The binder covered a mostly helical surface of cytochrome b562 from Oceanospirillum, where lysine-rich helices surround methionines and aromatic rings, along with nearby loops and the target's tail.

Target sequence: MNAMGLKKSLFAVSLASALLLGATDVRAAQCGETKLSEQMGEMKDHLKAYKDAAKSEDWAIMAENRAALQELASSAKKELPFKAQSEPKAAQEKMQSNYQKGMTHLEELLDNLETAENSKDADKVMALMQEIGKHTKKGHRAFKQKCDDE

Starting minibinder, 67 residues: MDFDFNKPLTPEQEAVLKSVMEDLFYGGYFQEGLVFSLMKKHDLDEETVNRLYDLADEYFDKYGLPQ

In silico complex, binder last:
Amino acid sequence: MNAMGLKKSLFAVSLASALLLGATDVRAAQCGETKLSEQMGEMKDHLKAYKDAAKSEDWAIMAENRAALQELASSAKKELPFKAQSEPKAAQEKMQSNYQKGMTHLEELLDNLETAENSKDADKVMALMQEIGKHTKKGHRAFKQKCDDE
Amino acid sequence: MDFDFNKPLTPEQEAVLKSVMEDLFYGGYFQEGLVFSLMKKHDLDEETVNRLYDLADEYFDKYGLPQ
């Protein structure tokens, strides 16, 4: 145990060592209350706002919401789905890999959406929104979690 | 609100389906706890929410993303 002066420097290192010991976020949330669930809820709100802006061809509001979606998708991609947390390590790793592939595909769709916005191609925007909806349909089936409080 | 999936939906039941579809298909890939959230939002049991999932998927397959 290192004392005061080393504790300041080695406390930062000890915090890193706690990270090296796999110190976990003690906020391990209940199902449906994870950081990922919150981020996905924010993405849903932005996508609904995007849809509404697209109806009026408000390209500025569309771009604002699409940029927020890109930022959230990048951040959410780093999270471990709740469904995976109860699995043995090998299954957890496979679910995480499949999750990250799904989020990468979403990022690709959002990048294509940006290109369509830059061309003001409303038909392509609508086609890409259909593809995002199809992708979300798959995601809900692949990662469905009841989140029963019982 | 009671659903009889052997009958056409009432206008109020159609509004619930549309709300479910918006939550299912306008998202970032999936939302954890959506079944429970929809149960609370619409005062429905889990079986009914699961049946609405299936109906929503069928509607999407036939008509695409809701307007």

All structures and binding effects here were computed, and none was measured. Each candidate was compared with the parent, the best design up to that point.

The first candidate, p.Tyr26Phe with p.Tyr29Ala, was predicted to impair binding severely. Binder Tyr26 had rested against target Leu47 and Lys51, while binder Tyr29 nestled among target Tyr99, Gly102, Met103, His135, Gly139 and Phe143. Removing that enclosed ring probably cost more than removing a hydroxyl, though neither edit was tried alone.

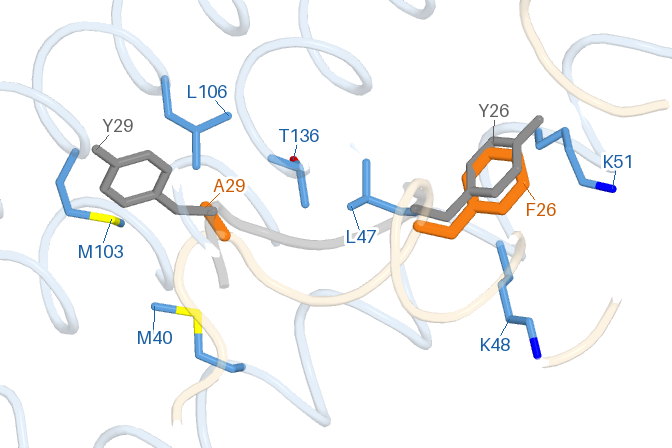
Edits p.Tyr29Ala and p.Tyr26Phe near target Leu47, Lys51 and Met103, with old side chains gray, new ones orange and target residues blue. Here and below, any dashes link polar atoms that lie close in one sampled model; the description keeps to bonds found in a majority of the models.

Combining p.Glu32Lys and p.Phe36Leu was predicted to be strongly deleterious. Binder Glu32 had hydrogen-bonded to target Thr34 and the Phe82 backbone, and binder Phe36 had touched target Cys147 and Asp149. Lysine cannot accept hydrogen bonds as a carboxylate does, and leucine offers less surface than a ring. As with every sharp drop described here, the model could not place the binder reliably, so the new contacts were unknown and the explanations are inferences.

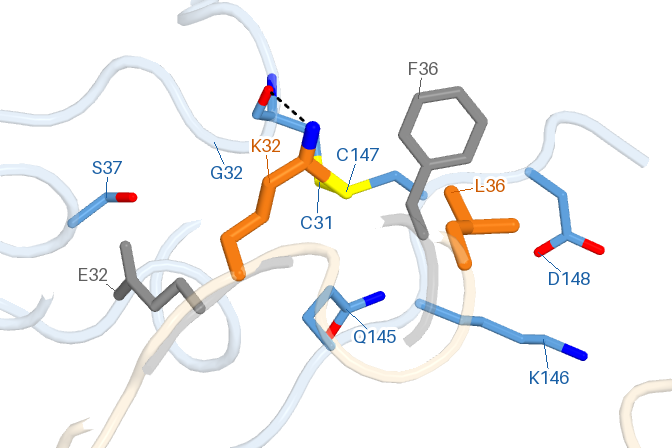
Edits p.Glu32Lys and p.Phe36Leu beside target Ser37, Lys146 and Cys147.

For p.Phe25Thr with p.Phe36Glu, the prediction was greatly impaired binding. Binder Phe25 had leaned on target Lys137, whose long hydrocarbon stem can support a ring. Threonine may have been too short, while the new glutamate risked repulsion from target Asp149.

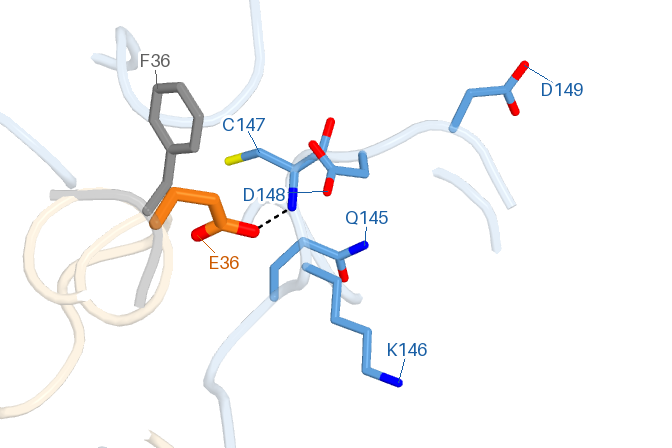
Edit p.Phe36Glu beside target Cys147, Asp148 and Asp149.

The pair p.Tyr29Trp and p.Phe30Trp was predicted to be highly deleterious. Next to binder Tyr29, Phe30 had fitted among target Leu36, Pro81, Tyr99, Gly139, His140 and Phe143. Tryptophan kept both positions aromatic, but this shared pocket may have lacked room for larger rings.

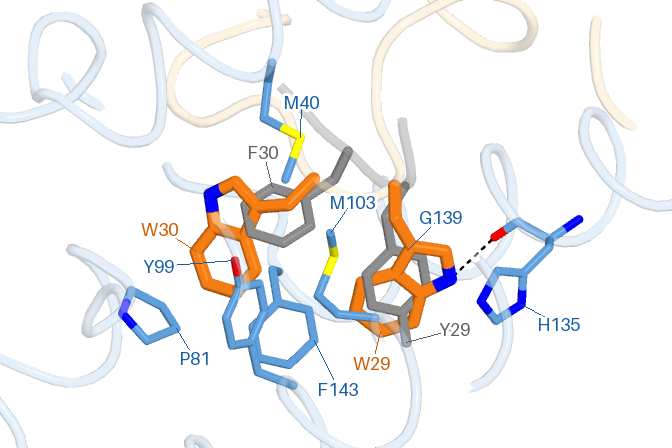
Edits p.Tyr29Trp and p.Phe30Trp among target Tyr99, Met103, Gly139 and Phe143.

Together, p.Leu24Ser and p.Asn50His were predicted to impair binding sharply. Binder Leu24 had met target His140 through both nonpolar contact and a backbone hydrogen bond, and binder Asn50 had hydrogen-bonded to target Lys144. Serine would cover little of the histidine ring, and the edit at 50 may have displaced the lysine's partner.

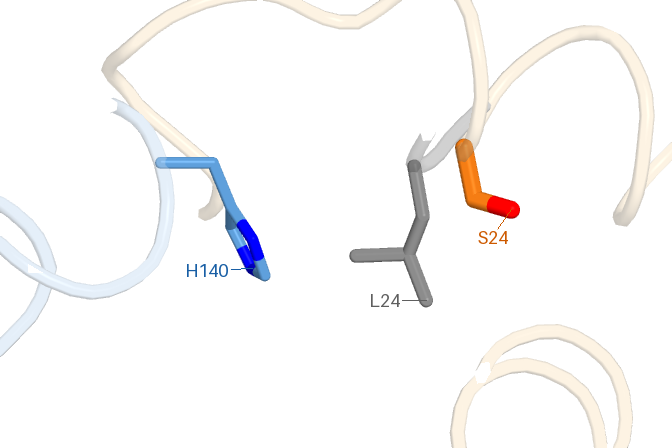
Edit p.Leu24Ser next to target His140.

A candidate carrying p.Gly27Met and p.Phe30Trp was predicted to be very deleterious. The backbone of binder Gly27 had hydrogen-bonded to target Thr136. Glycine permits turns that other residues resist, so methionine may have distorted the loop, though the recurring tryptophan was also a suspect.

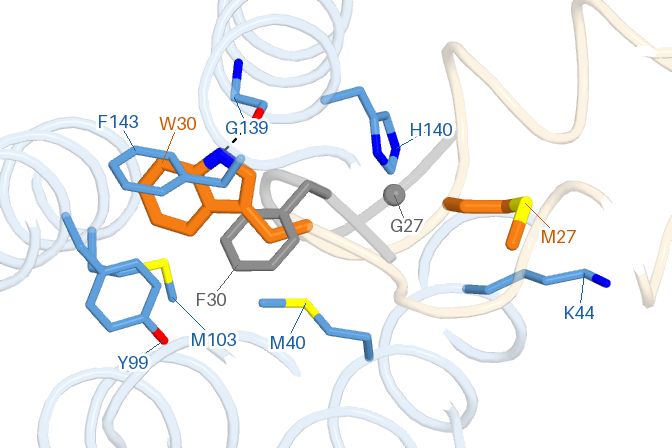
Edits p.Phe30Trp and p.Gly27Met near target Met40, Tyr99, His140 and Phe143.

With p.Asp23Trp and p.Phe60Asn, binding was predicted to be heavily impaired. Binder Asp23 had formed salt bridges with target Lys44 and Lys48, and binder Phe60 had lain across target Gly133, Lys134 and Lys137. The edits removed a complementary charge and a flat ring suited to the space above a helical glycine, and either loss could have mattered.

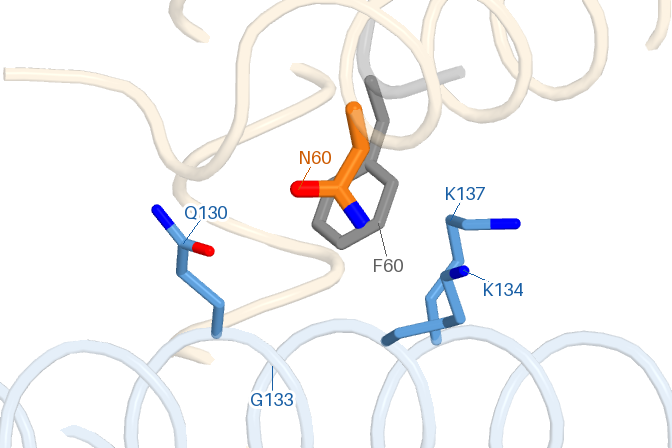
Edit p.Phe60Asn over target Gly133, Lys134 and Lys137.

The edits p.Gln31Leu and p.Tyr53Trp were predicted to improve binding. At binder position 31, leucine gave up glutamine's hydrogen bond to target Lys44 but settled against Met40, Lys44 and His140, keeping the backbone hydrogen bond to His140. Binder Tyr53 had touched only target Lys144, whereas tryptophan also reached His140 and Arg141.

Elsewhere, binder Glu32 gained contact with target Leu36, and binder Leu34 with target His140. Binder Phe36 lost target Cys147, and binder Lys41 came close to the similarly charged target Lys44. Broader nonpolar coverage around His140 plausibly outweighed those costs, although neither edit could be credited separately. Both were carried forward in the new parent.

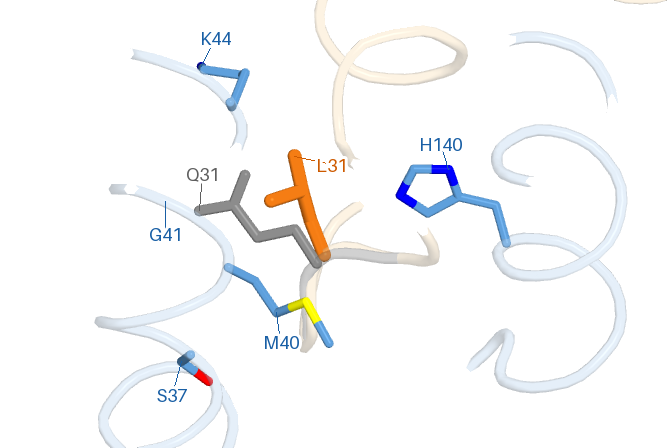
Edit p.Gln31Leu among target Met40, Lys44 and His140.

Adding p.Glu22Gln and p.Glu32Val was predicted to be strongly deleterious. In this parent, binder Glu22 formed a salt bridge with target Lys48, and binder Glu32 hydrogen-bonded to target Thr34, Ser37 and the Phe82 backbone. Glutamine removed the charge needed for the bridge, and valine's side chain could make none of those bonds.

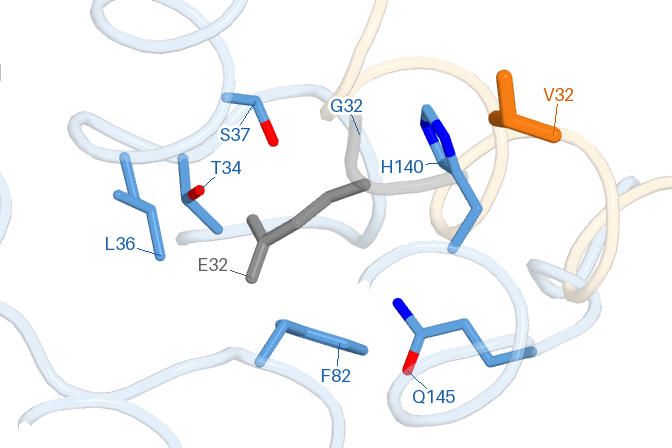
Edit p.Glu32Val, overlaid on the parent's pose, near target Thr34, Ser37 and Phe82.

Next came p.Leu24His with p.Gly28Ala, predicted to impair binding greatly. In this parent it was binder Gly28 whose backbone bonded to target Thr136, and even a methyl group might have strained that turn. Histidine at binder position 24 may also have matched target His140 less well than leucine.

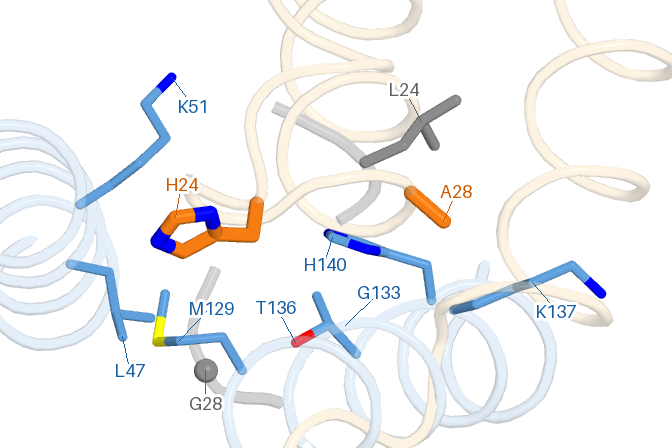
Edits p.Leu24His and p.Gly28Ala, overlaid on the parent's pose, near target Thr136, Lys137 and His140.

The combination of p.Phe25Leu and p.Leu31Thr was predicted to be severely deleterious. Both side chains shrank, which probably reduced the binder's coverage of target Lys137 from position 25, and of target Met40, Lys44 and His140 from position 31.

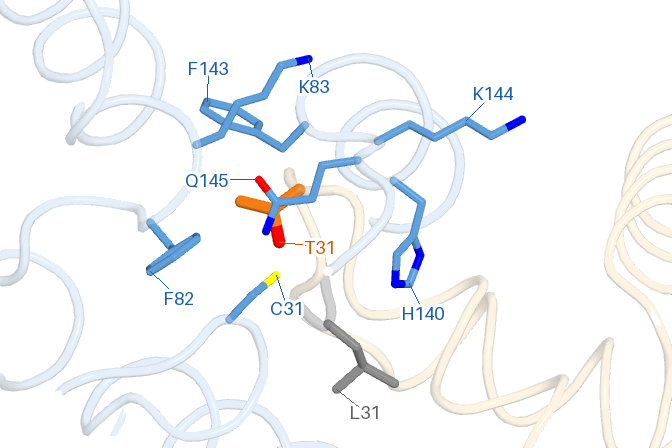
Edit p.Leu31Thr, overlaid on the parent's pose, with target Phe82, His140 and Phe143.

Introducing p.Leu24Met and p.Glu32Pro was predicted to impair binding drastically. Methionine was a fairly conservative replacement against target His140. Proline seemed the likelier problem, since it removed the binder carboxylate beside target Thr34 and Ser37 and restricted the loop's backbone.

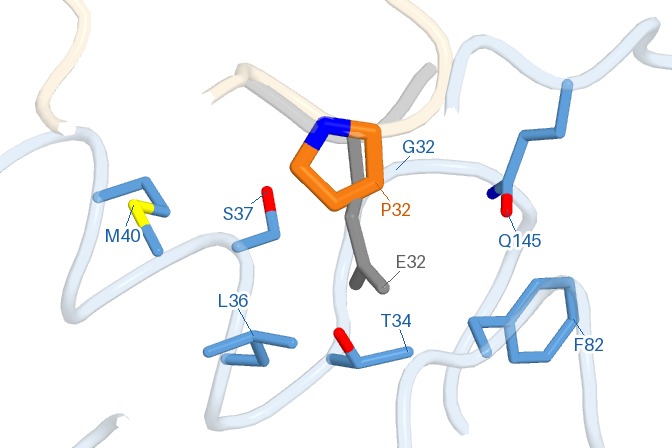
Edit p.Glu32Pro near target Thr34, Leu36, Ser37 and Phe82.

For p.Leu34Tyr with p.Glu46Arg, the predicted effect was highly deleterious. Binder Leu34 had touched target His140, where tyrosine may have been too bulky. Binder Glu46 had formed a salt bridge with target Lys146, an attraction that arginine would be expected to turn into repulsion.

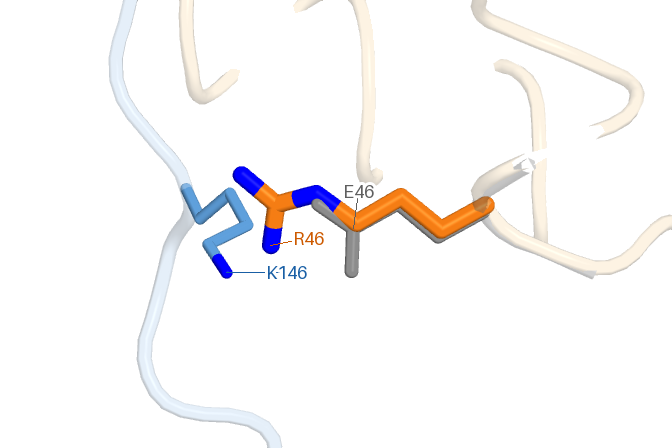
Edit p.Glu46Arg, overlaid on the parent's pose, beside target Lys146.

Pairing p.Phe25His with p.Phe60Leu was predicted to impair binding severely. Both binder phenylalanines had rested on target Lys137. A smaller polar ring and a branched aliphatic chain may have covered that stretch of helix poorly.

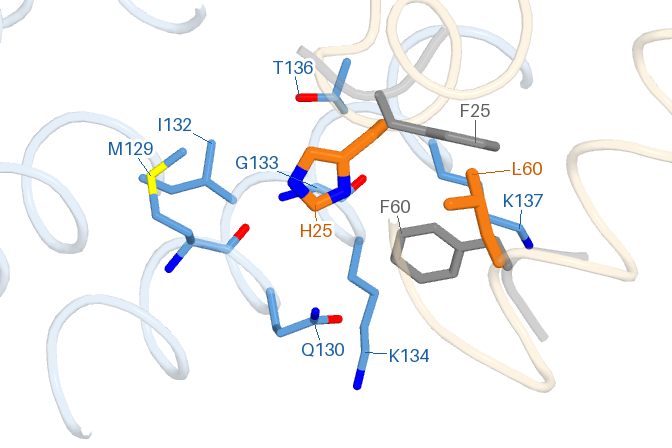
Edits p.Phe25His and p.Phe60Leu, overlaid on the parent's pose, along target Gly133, Lys134 and Lys137.

The candidate with p.Phe36Tyr and p.Gln67Leu was predicted to be beneficial. Tyrosine at binder position 36 kept the ring's contact with target Asp149 and added a hydrogen bond to it. Binder Gln67 had only grazed target Lys51, Lys55 and Met126, whereas leucine sat against Lys51 and Met126. Binder Tyr29 also gained contact with target Met40. The added hydrogen bond, the nonpolar contact at the chain's end, or both could explain the gain. This candidate became the parent.

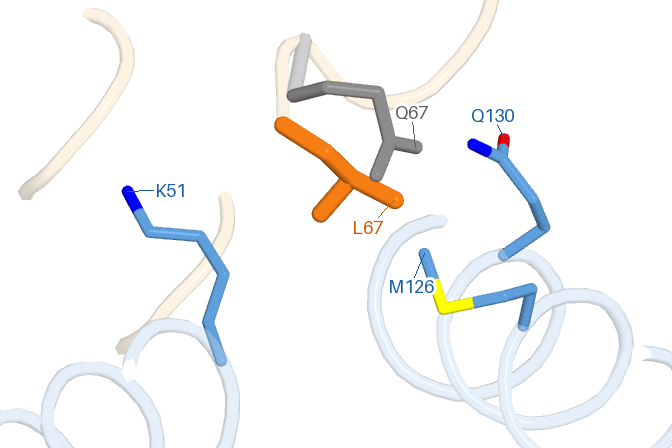
Edit p.Gln67Leu near target Lys51, Met126 and Gln130.

On that parent, p.Trp53Gln with p.Phe60Leu was predicted to be strongly deleterious. Binder Trp53 had spanned target His140, Arg141 and Lys144, a surface that glutamine probably could not cover. Leucine again replaced the ring over target Gly133, so the blame could not be divided.

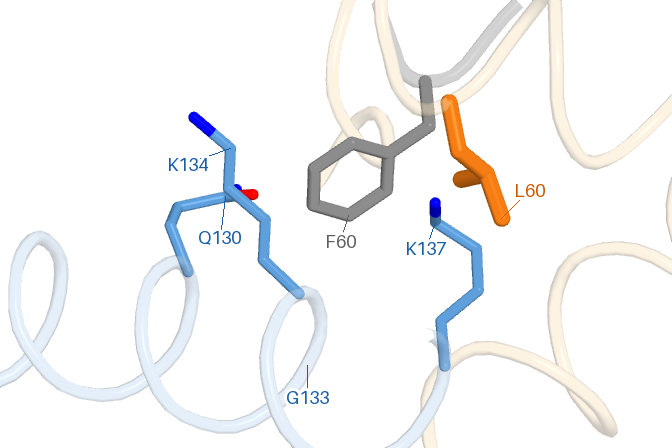
Edit p.Phe60Leu beside target Gly133, Lys134 and Lys137.

The best design overall carried p.Gln31Leu, p.Phe36Tyr, p.Tyr53Trp and p.Gln67Leu. It was predicted to improve binding greatly over the start, and its interface was modelled with confidence.

Final sequence: MDFDFNKPLTPEQEAVLKSVMEDLFYGGYFLEGLVYSLMKKHDLDEETVNRLWDLADEYFDKYGLPL

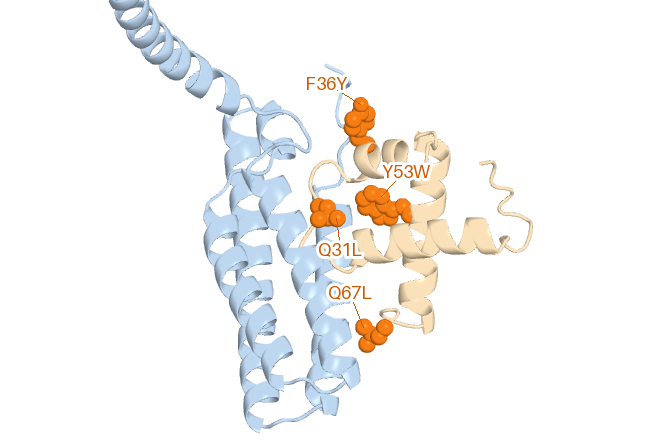
The final complex, with the target pale blue, the binder pale orange and side chains that differ from the start as orange spheres.

The predictions favored a binder that kept Tyr29 and Phe30 in the pocket around target Tyr99, Gly139 and Phe143, with glycines at binder positions 27 and 28 leading into it. Around target His140, they favored leucines at binder positions 24, 31 and 34 and a broad tryptophan at 53. Binder Phe25 and Phe60 covered target Lys137, Tyr36 hydrogen-bonded to target Asp149, and Leu67 reached target Met126.

The charged rim suited acidic partners: binder Glu22, Asp23 and Glu46 faced target Lys48, Lys44 and Lys146, respectively, while the untested binder Asp54, Asp57 and Asp61 paired with target Arg141 or Lys137. Binder Glu32 supplied hydrogen bonds to target Thr34 and Phe82.

The predictions disfavored candidates that resized the pocket's rings, replaced the loop glycines, shrank the nonpolar contacts, or neutralized or reversed the acids. Because every candidate carried two edits, these preferences remained tentative for any single position.